# Mutating a minibinder against a bacterial DUF2336 protein

The target is a bacterial DUF2336 domain-containing protein, possibly just one domain of it.

Target sequence: MAREVKRMFEKFGEFDSYEEINRAAVAQLAEGDIEAIYIIAEENGLDKEDAEDFCTGAIEELTTAELAAVGKLSLEAKKLELKDIMADWKDLIVEQCMDNRELALAVRKKGKRLEECMGRILKSAFERKEEVPKEIVKAAKLTPPLYMGIPGKAEIKKITEKYYLGDEK

Starting binder: SNNVGIPIVLQIGKILVIITVTDDKYTIRLAKASPDFSAEELLEIMMGPSPLSLDELSDNDRDFVESLAEAYLRARR

The two are predicted to dock like this:
């Protein structure tokens, strides 16, 4: 009995979907455990105001596919101790999730990791770098060879979708 | 919206350079160039302490890298 109630709380951070978060929140509401609902929201990066609205019945579900994805990405960014630069990168992924529900669902799957997505984007920039013509390098008095790799937003979007929507971890 | 810190990857001679930008700052990381880096190695270079300092670049190479980083930061506006 006590261990089974604790297992429901122990599923925080291991939830595979926004539906599992919502089922846990409903179960806690049915038991009258309002404090647990606020903890579920906090531990999944959800807005405290949404937890309050759920507890009062103003909304029927604690979270959505999109908000749960944003919550996970925010928690991952904090765990990675992302600095200013990498936080902006995470925000690009957040923007995609708000416009693409299939991506948002995939972000929430257990085993998908923000740092893996970021590493794939860096790897792509490294592999797609191109040599600047030697005449330009010489005229600029730079040390040859010079290669430059700048991925565009469309390429980043494609890599993000390929990683999260694919079967690889 | 904005130009959200998309990295620029350069190789100048034997030095790999990774440039990232935020709202009002840029960051430059330097490492010895390699013919092949894994995603994990590149991420570690970008997120950890810079393996090499800007002093490893010639004056001209450093000026170029810093000017590019500044231009990239301004382009976010």
């Amino acid at each position: 009995m006590a261990r089974e109630v604790k297992r429901m709380f122990e599923k925080f951070g291991e939830f595979d979907s926004y539906e599992e978060i919502n089922r846990a929140a409903v179960a806690q509401l049915a038991e009258g455990d309002i404090e647990a609902i606020y903890i579920i929201a906090e531990e999944n990066g959800l807005d405290k105001e949404d937890a309050e609205d759920f507890c009062t019945g103003a909304i029927e579900e604690l979270t959505t596919a999109e908000l749960a994805a944003v919550g996970k990405l925010s928690l991952e960014a904090k765990k990675l101790e992302l600095k200013d630069i990498m936080a902006d990168w995470k925000d690009l992924i957040v923007e995609q999730c708000m416009d693409n529900r299939e991506l948002a669902l995939a972000v929430r799957k257990k085993g998908k990791r923000l740092e893996e997505c970021m590493g794939r984007i860096l790897k792509s920039a490294f592999e797609r770098k191109e040599e600047v013509p030697k005449e330009i390098v010489k005229a600029a008095k730079l040390t040859p060879p010079l290669y430059m790799g700048i991925p565009g937003k469309a390429e980043i979007k494609k890599i993000t979708e390929k990683y999260y929507l694919g079967d690889e971890k | 919206s904005n130009n959200v810190g998309i990295p620029i990857v350069l190789q100048i001679g034997k030095i790999l350079v990774i440039i990232t930008v935020t709202d009002d700052k840029y960051t430059i990381r330097l490492a010895k160039a390699s013919p092949d880096f894994s995603a994990e190695e590149l991420l570690e270079i970008m997120m950890g302490p810079s393996p090499l300092s800007l002093d490893e670049l010639s004056d001209n190479d450093r000026d170029f890298v810093e000017s590019l980083a500044e231009a990239y930061l301004r382009a976010r506006r």

All structures and binding effects here are model predictions, so experiments might show something different.

1. I'd call the combination of I12A, F64P and L68F a heavy loser for predicted binding. In the parent, I12 on the binder's first strand rests against target T143 and L146, while F64 on its second helix covers target L142 and L146. Nearby L68 only grazes target M148. The mutant cannot be placed on the target with confidence, so there are no new contacts to read. Shrinking I12 and putting proline in a helix could each undermine this hydrophobic patch, but their effects can't be separated. The starting design remains the parent.

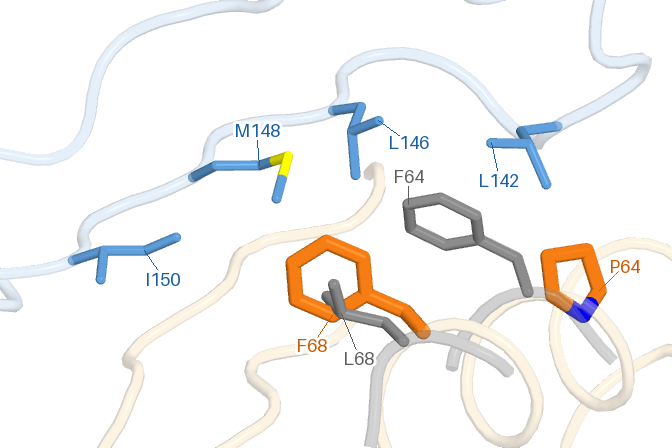
F64P and L68F, laid onto the parent's pose near target L142, L146, M148 and I150, with old side chains gray, new ones orange and target residues blue. Each close-up shows one of several predicted models, with close polar atoms joined by dashes; the description keeps to bonds found in a majority of the models.

2. Introduced into the binder, P35D gives a predicted affinity that is essentially conserved. This loop position hardly reaches target F126 as either proline or aspartate, which probably explains why the new charge matters so little. The mutation is not kept.

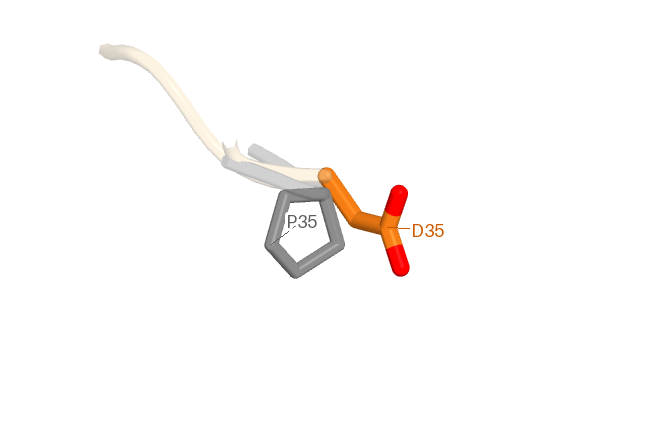
P35D in close-up, with no target residue near enough to draw.

3. Per the model, binding after M46L moves sharply upward relative to the parent. On the binder's first helix, methionine lay against target M86, W89 and L122. Leucine keeps L122 and meets I85 and M118 instead. The binder's N-terminal stretch also settles in, with V4 and I6 reaching target W89, although L43 and M47 give up some packing. My inference is that leucine's compact shape fits this hydrophobic surface better than the long, flexible methionine. This mutant becomes the parent.

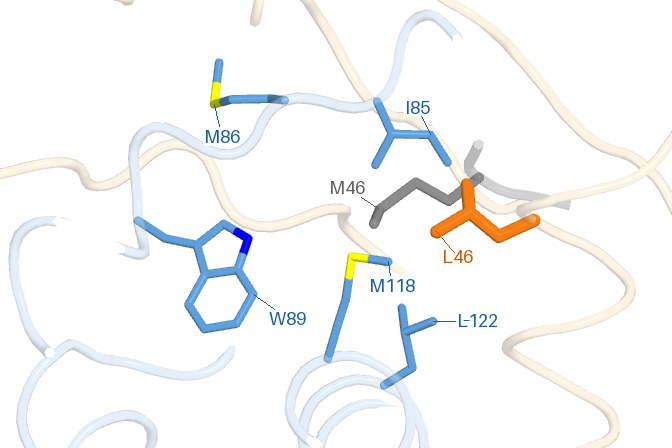
M46L among target I85, M86, W89, M118 and L122.

4. I'd call V4F, S34R and F37Y together a loser for modelled binding. In the binder's N-terminal loop, V4 made a backbone hydrogen bond with target W89 and nestled against W89 and L92, whereas phenylalanine finds no lasting contact. Loop position 34 stays peripheral, and Y37 repeats what F37 did at target K123 and F126. The contacts cast suspicion on V4F, though this mutant can't prove it. The parent stands.

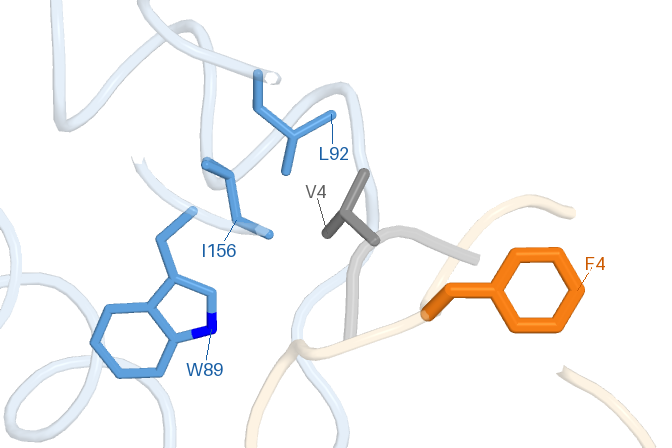
V4F beside target W89, L92 and I156.

5. Introduced as a pair, S38T and A39G give a computed affinity that is compromised. Binder position 38 only skims target K123 either way. A39, at the start of the first helix, sat against target G119 and R120, and glycine leaves only a faint touch on G119 and K123. Farther off, binder V4 loses its backbone bond to target W89, and I6 leaves W89 and I121. The local changes don't readily explain that distant loss. Neither mutation is kept.

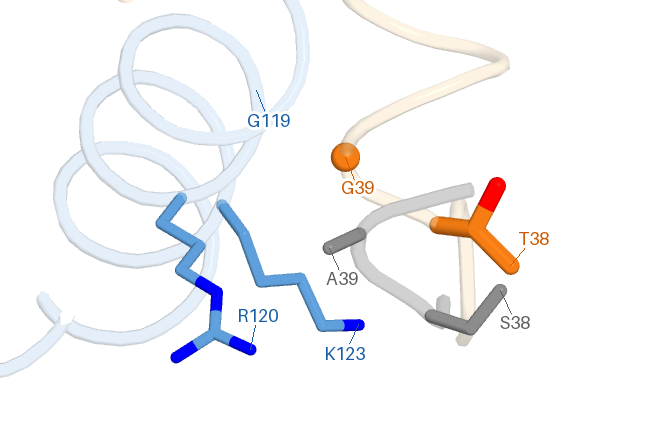
S38T and A39G near target G119, R120 and K123.

6. In the model, V4F on its own moves binding steeply downward from the parent. The ring lies against target D88 and L92, without valine's packing and backbone bond at W89, and binder I6 comes away from W89 and I121. The ring seems too bulky to sit where valine did, displacing its neighbors. This supports the suspicion from mutant 4, though the contacts don't explain why that triple suffered less. V4 stays.

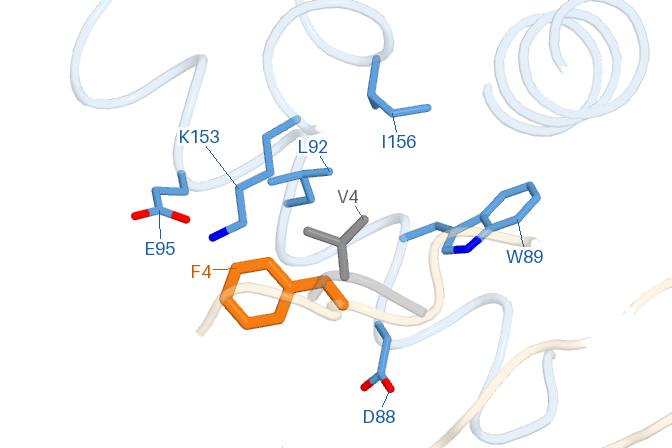
V4F with target D88, W89, L92, E95, K153 and I156.

7. I'd call the trio P7G, Q11I and R76Y a loser for predicted binding. On the first strand, P7 touched target M118 and L122, and glycine has no side chain to fill that space. I11 preserves the backbone pairing with target Y147 and adds packing on K129. On the second helix, R76 leaned on target M86 and formed a salt bridge with D88, and tyrosine replaces neither. The losses at 7 and 76 are both plausible causes. The parent is unchanged.

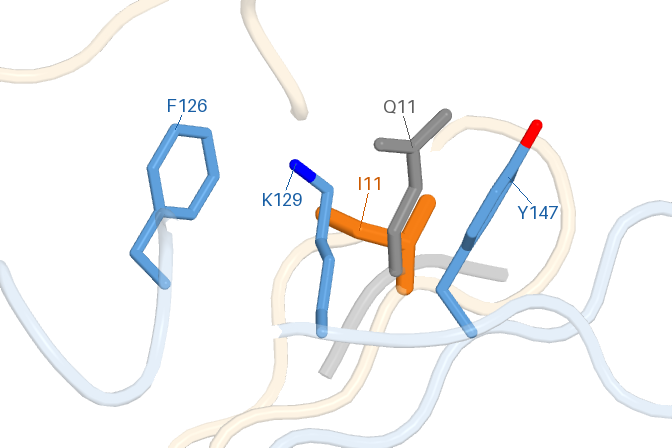
Q11I next to target F126, K129 and Y147.

8. Introduced together, P7L and A39G give a predicted affinity that is improved. Where proline met target M118 and L122, leucine spans W89, L122 and P151. G39 again gives up alanine's packing, and the binder's N-terminal loop rearranges, with V4 leaving target W89 and G5 hydrogen bonding to D88. A larger hydrophobic side chain at 7 looks the likelier source of the gain, since A39G also appeared in a losing pair, but neither was tried alone. Both pass into the new parent.

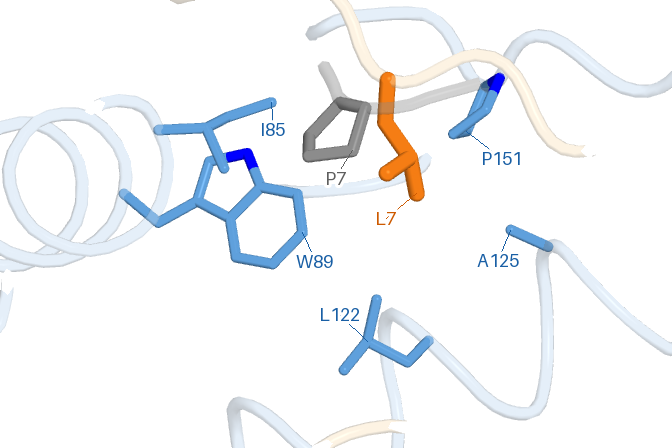
P7L among target I85, W89, L122, A125 and P151, with the old binder laid onto the new pose.

9. According to the model, binding after L7V, V9Y and Q11L moves far downward. All sit on the binder's first strand. The shorter V7 holds target W89 and P151 but no longer reaches L122. Y9 keeps valine's contacts with target A125 and G149, adding packing on F126 and a hydrogen bond to the L122 backbone, while L11 pairs with Y147 as before. At the strand's end, binder G13 loses its backbone bond to target T143. Perhaps the tyrosine's bulk shifts the strand, so its extra contacts bring no net benefit. The parent stays.

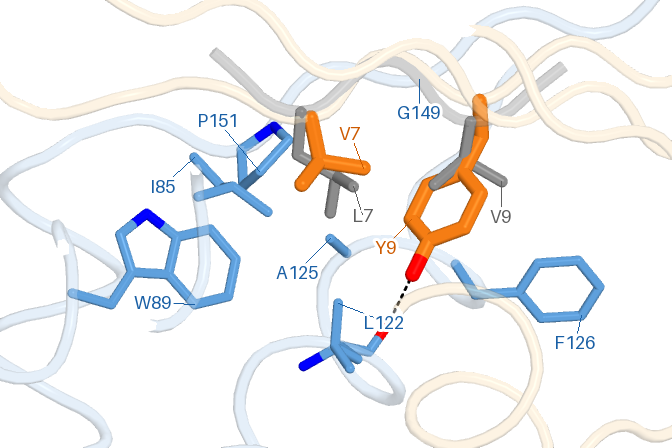
L7V and V9Y near target I85, W89, L122, A125, F126, G149 and P151.

10. I'd call L42Q, L43Q and L46K, taken together, a big loser for computed binding. These leucines of the first helix all touched target L122, with L42 also on F126, L43 on M86 and E115, and L46 on M86. Q42 now lies against target K123 and F126, while Q43 and K46 make no stable contact. Binder F37 also loses its grip on K123 and F126. Polar and charged groups are costly to bury against a greasy surface, which probably explains the retreat. The leucines remain.

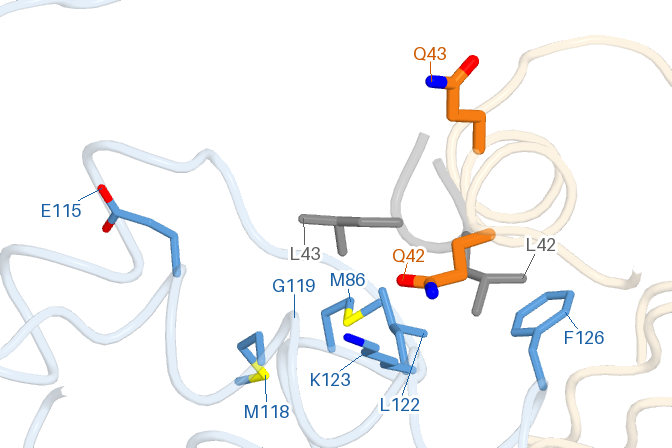
L42Q and L43Q facing target M86, E115, M118, G119, L122, K123 and F126.

11. With L7R and F64M in the binder, the modelled affinity is compromised. R7 retains target W89 and P151 and gains a salt bridge with D88 and a hydrogen bond to the I85 backbone, but it abandons L122. M64 touches target L142 and L146 just as phenylalanine did. The polar gains may not repay the lost hydrophobic burial, or methionine may fill its patch less well than a ring. Both are dropped.

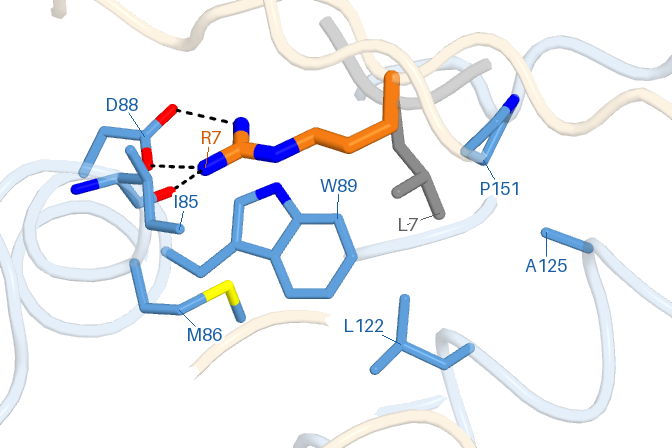
L7R with target I85, M86, D88, W89, L122, A125 and P151.

12. Per the model, F37Y moves binding neither up nor down to any clear degree. In the loop before the first helix, either residue rests its ring on target F126 and hydrogen bonds through its backbone to K123. The added hydroxyl appears to have no job here, and the parent keeps F37.

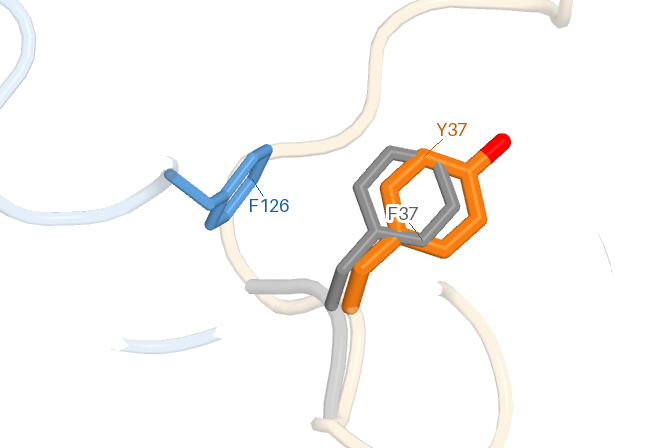
F37Y beside target F126.

13. I'd call N3D with Q11N neutral for predicted binding. Position 3, in the binder's N-terminal loop, only brushes target D88 before and after, so the like charges probably stay apart. N11 maintains the pairing with target Y147 and picks up a hydrogen bond and packing at K129, to no evident advantage. Every residue tried at 11 keeps that pairing, as befits a bond made by the backbone. The parent carries on.

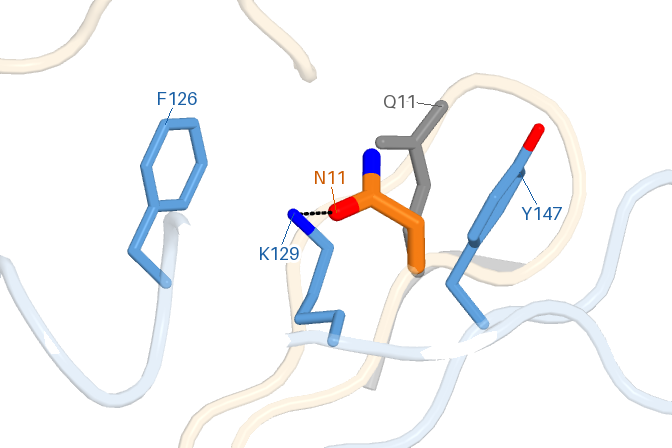
Q11N near target F126, K129 and Y147.

14. Introduced into the first helix, L42V and L46I give a predicted affinity that is badly compromised. V42 keeps target L122 but falls short of F126, while I46 touches M86 and L122 as leucine did. Binder L7 also slips off L122, and F37 loses its hydrogen bond to target K123. Both replacements branch at the beta carbon, which suits helices less well and changes the packing surface, so hydrophobicity alone seems insufficient. Neither is kept.

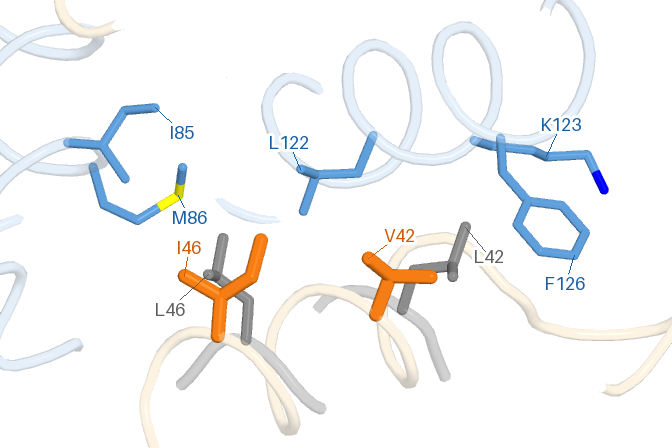
L42V and L46I against target I85, M86, L122, K123 and F126.

15. In the model, binding after G5I, A33F and S34R moves upward from the parent. G5 offered only a backbone hydrogen bond to target D88, whereas isoleucine lies on W89 and L92, and binder V4 shifts from L92 to I156 and K157. In the loop after the third strand, A33 had no consistent contact, but phenylalanine reaches target F126 and K129. R34 remains peripheral. The added hydrophobic coverage at 5 and 33 probably helps, though neither is isolated. All three are kept.

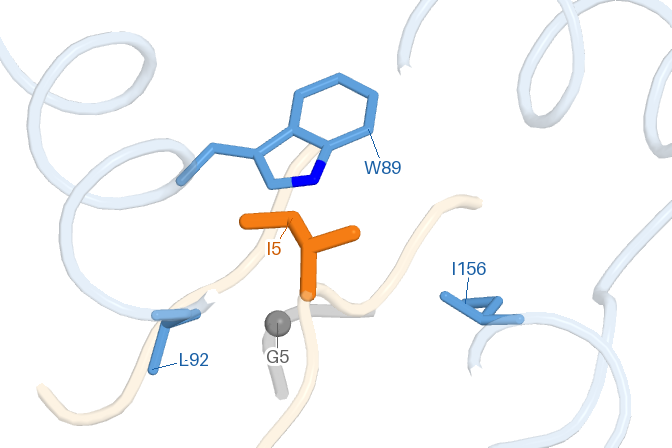
G5I near target W89, L92 and I156, with the old binder laid onto the new pose.

That last mutant is the best design overall. It carries G5I, P7L, A33F, S34R, A39G and M46L, has a confidently modelled interface, and is predicted to bind far better than the start.

Final binder: SNNVIILIVLQIGKILVIITVTDDKYTIRLAKFRPDFSGEELLEILMGPSPLSLDELSDNDRDFVESLAEAYLRARR

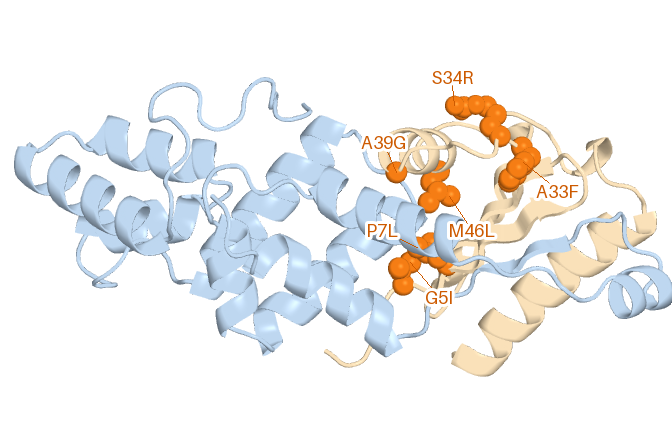
The whole final complex, with the target pale blue, the binder pale orange and side chains that differ from the start as orange spheres.

So what does this target want? The predictions favor a binder strand that pairs through its backbone, using V9, Q11 and G13, with the target stretch from T143 to G149, flanked by hydrophobic I12 and F64 over L146. They favor leucines at binder positions 7, 42, 43 and 46 around target L122, with 46 the best-supported choice. Near the N-terminus, they favor a modest side chain such as valine at 4 and probably isoleucine at 5, covering target W89 and L92. Target F126 is well served by aromatic rings at binder 37 and probably 33.

The predictions argue against a bulky ring at binder position 4, against glycine, valine or arginine at 7, and against polar or beta-branched replacements for the helix leucines, though all but the first were tried only in combination. Peripheral positions such as 3 and 35 appear to tolerate charge, and extra polar contacts show no clear benefit. Well-fitted hydrophobic packing seems to matter most.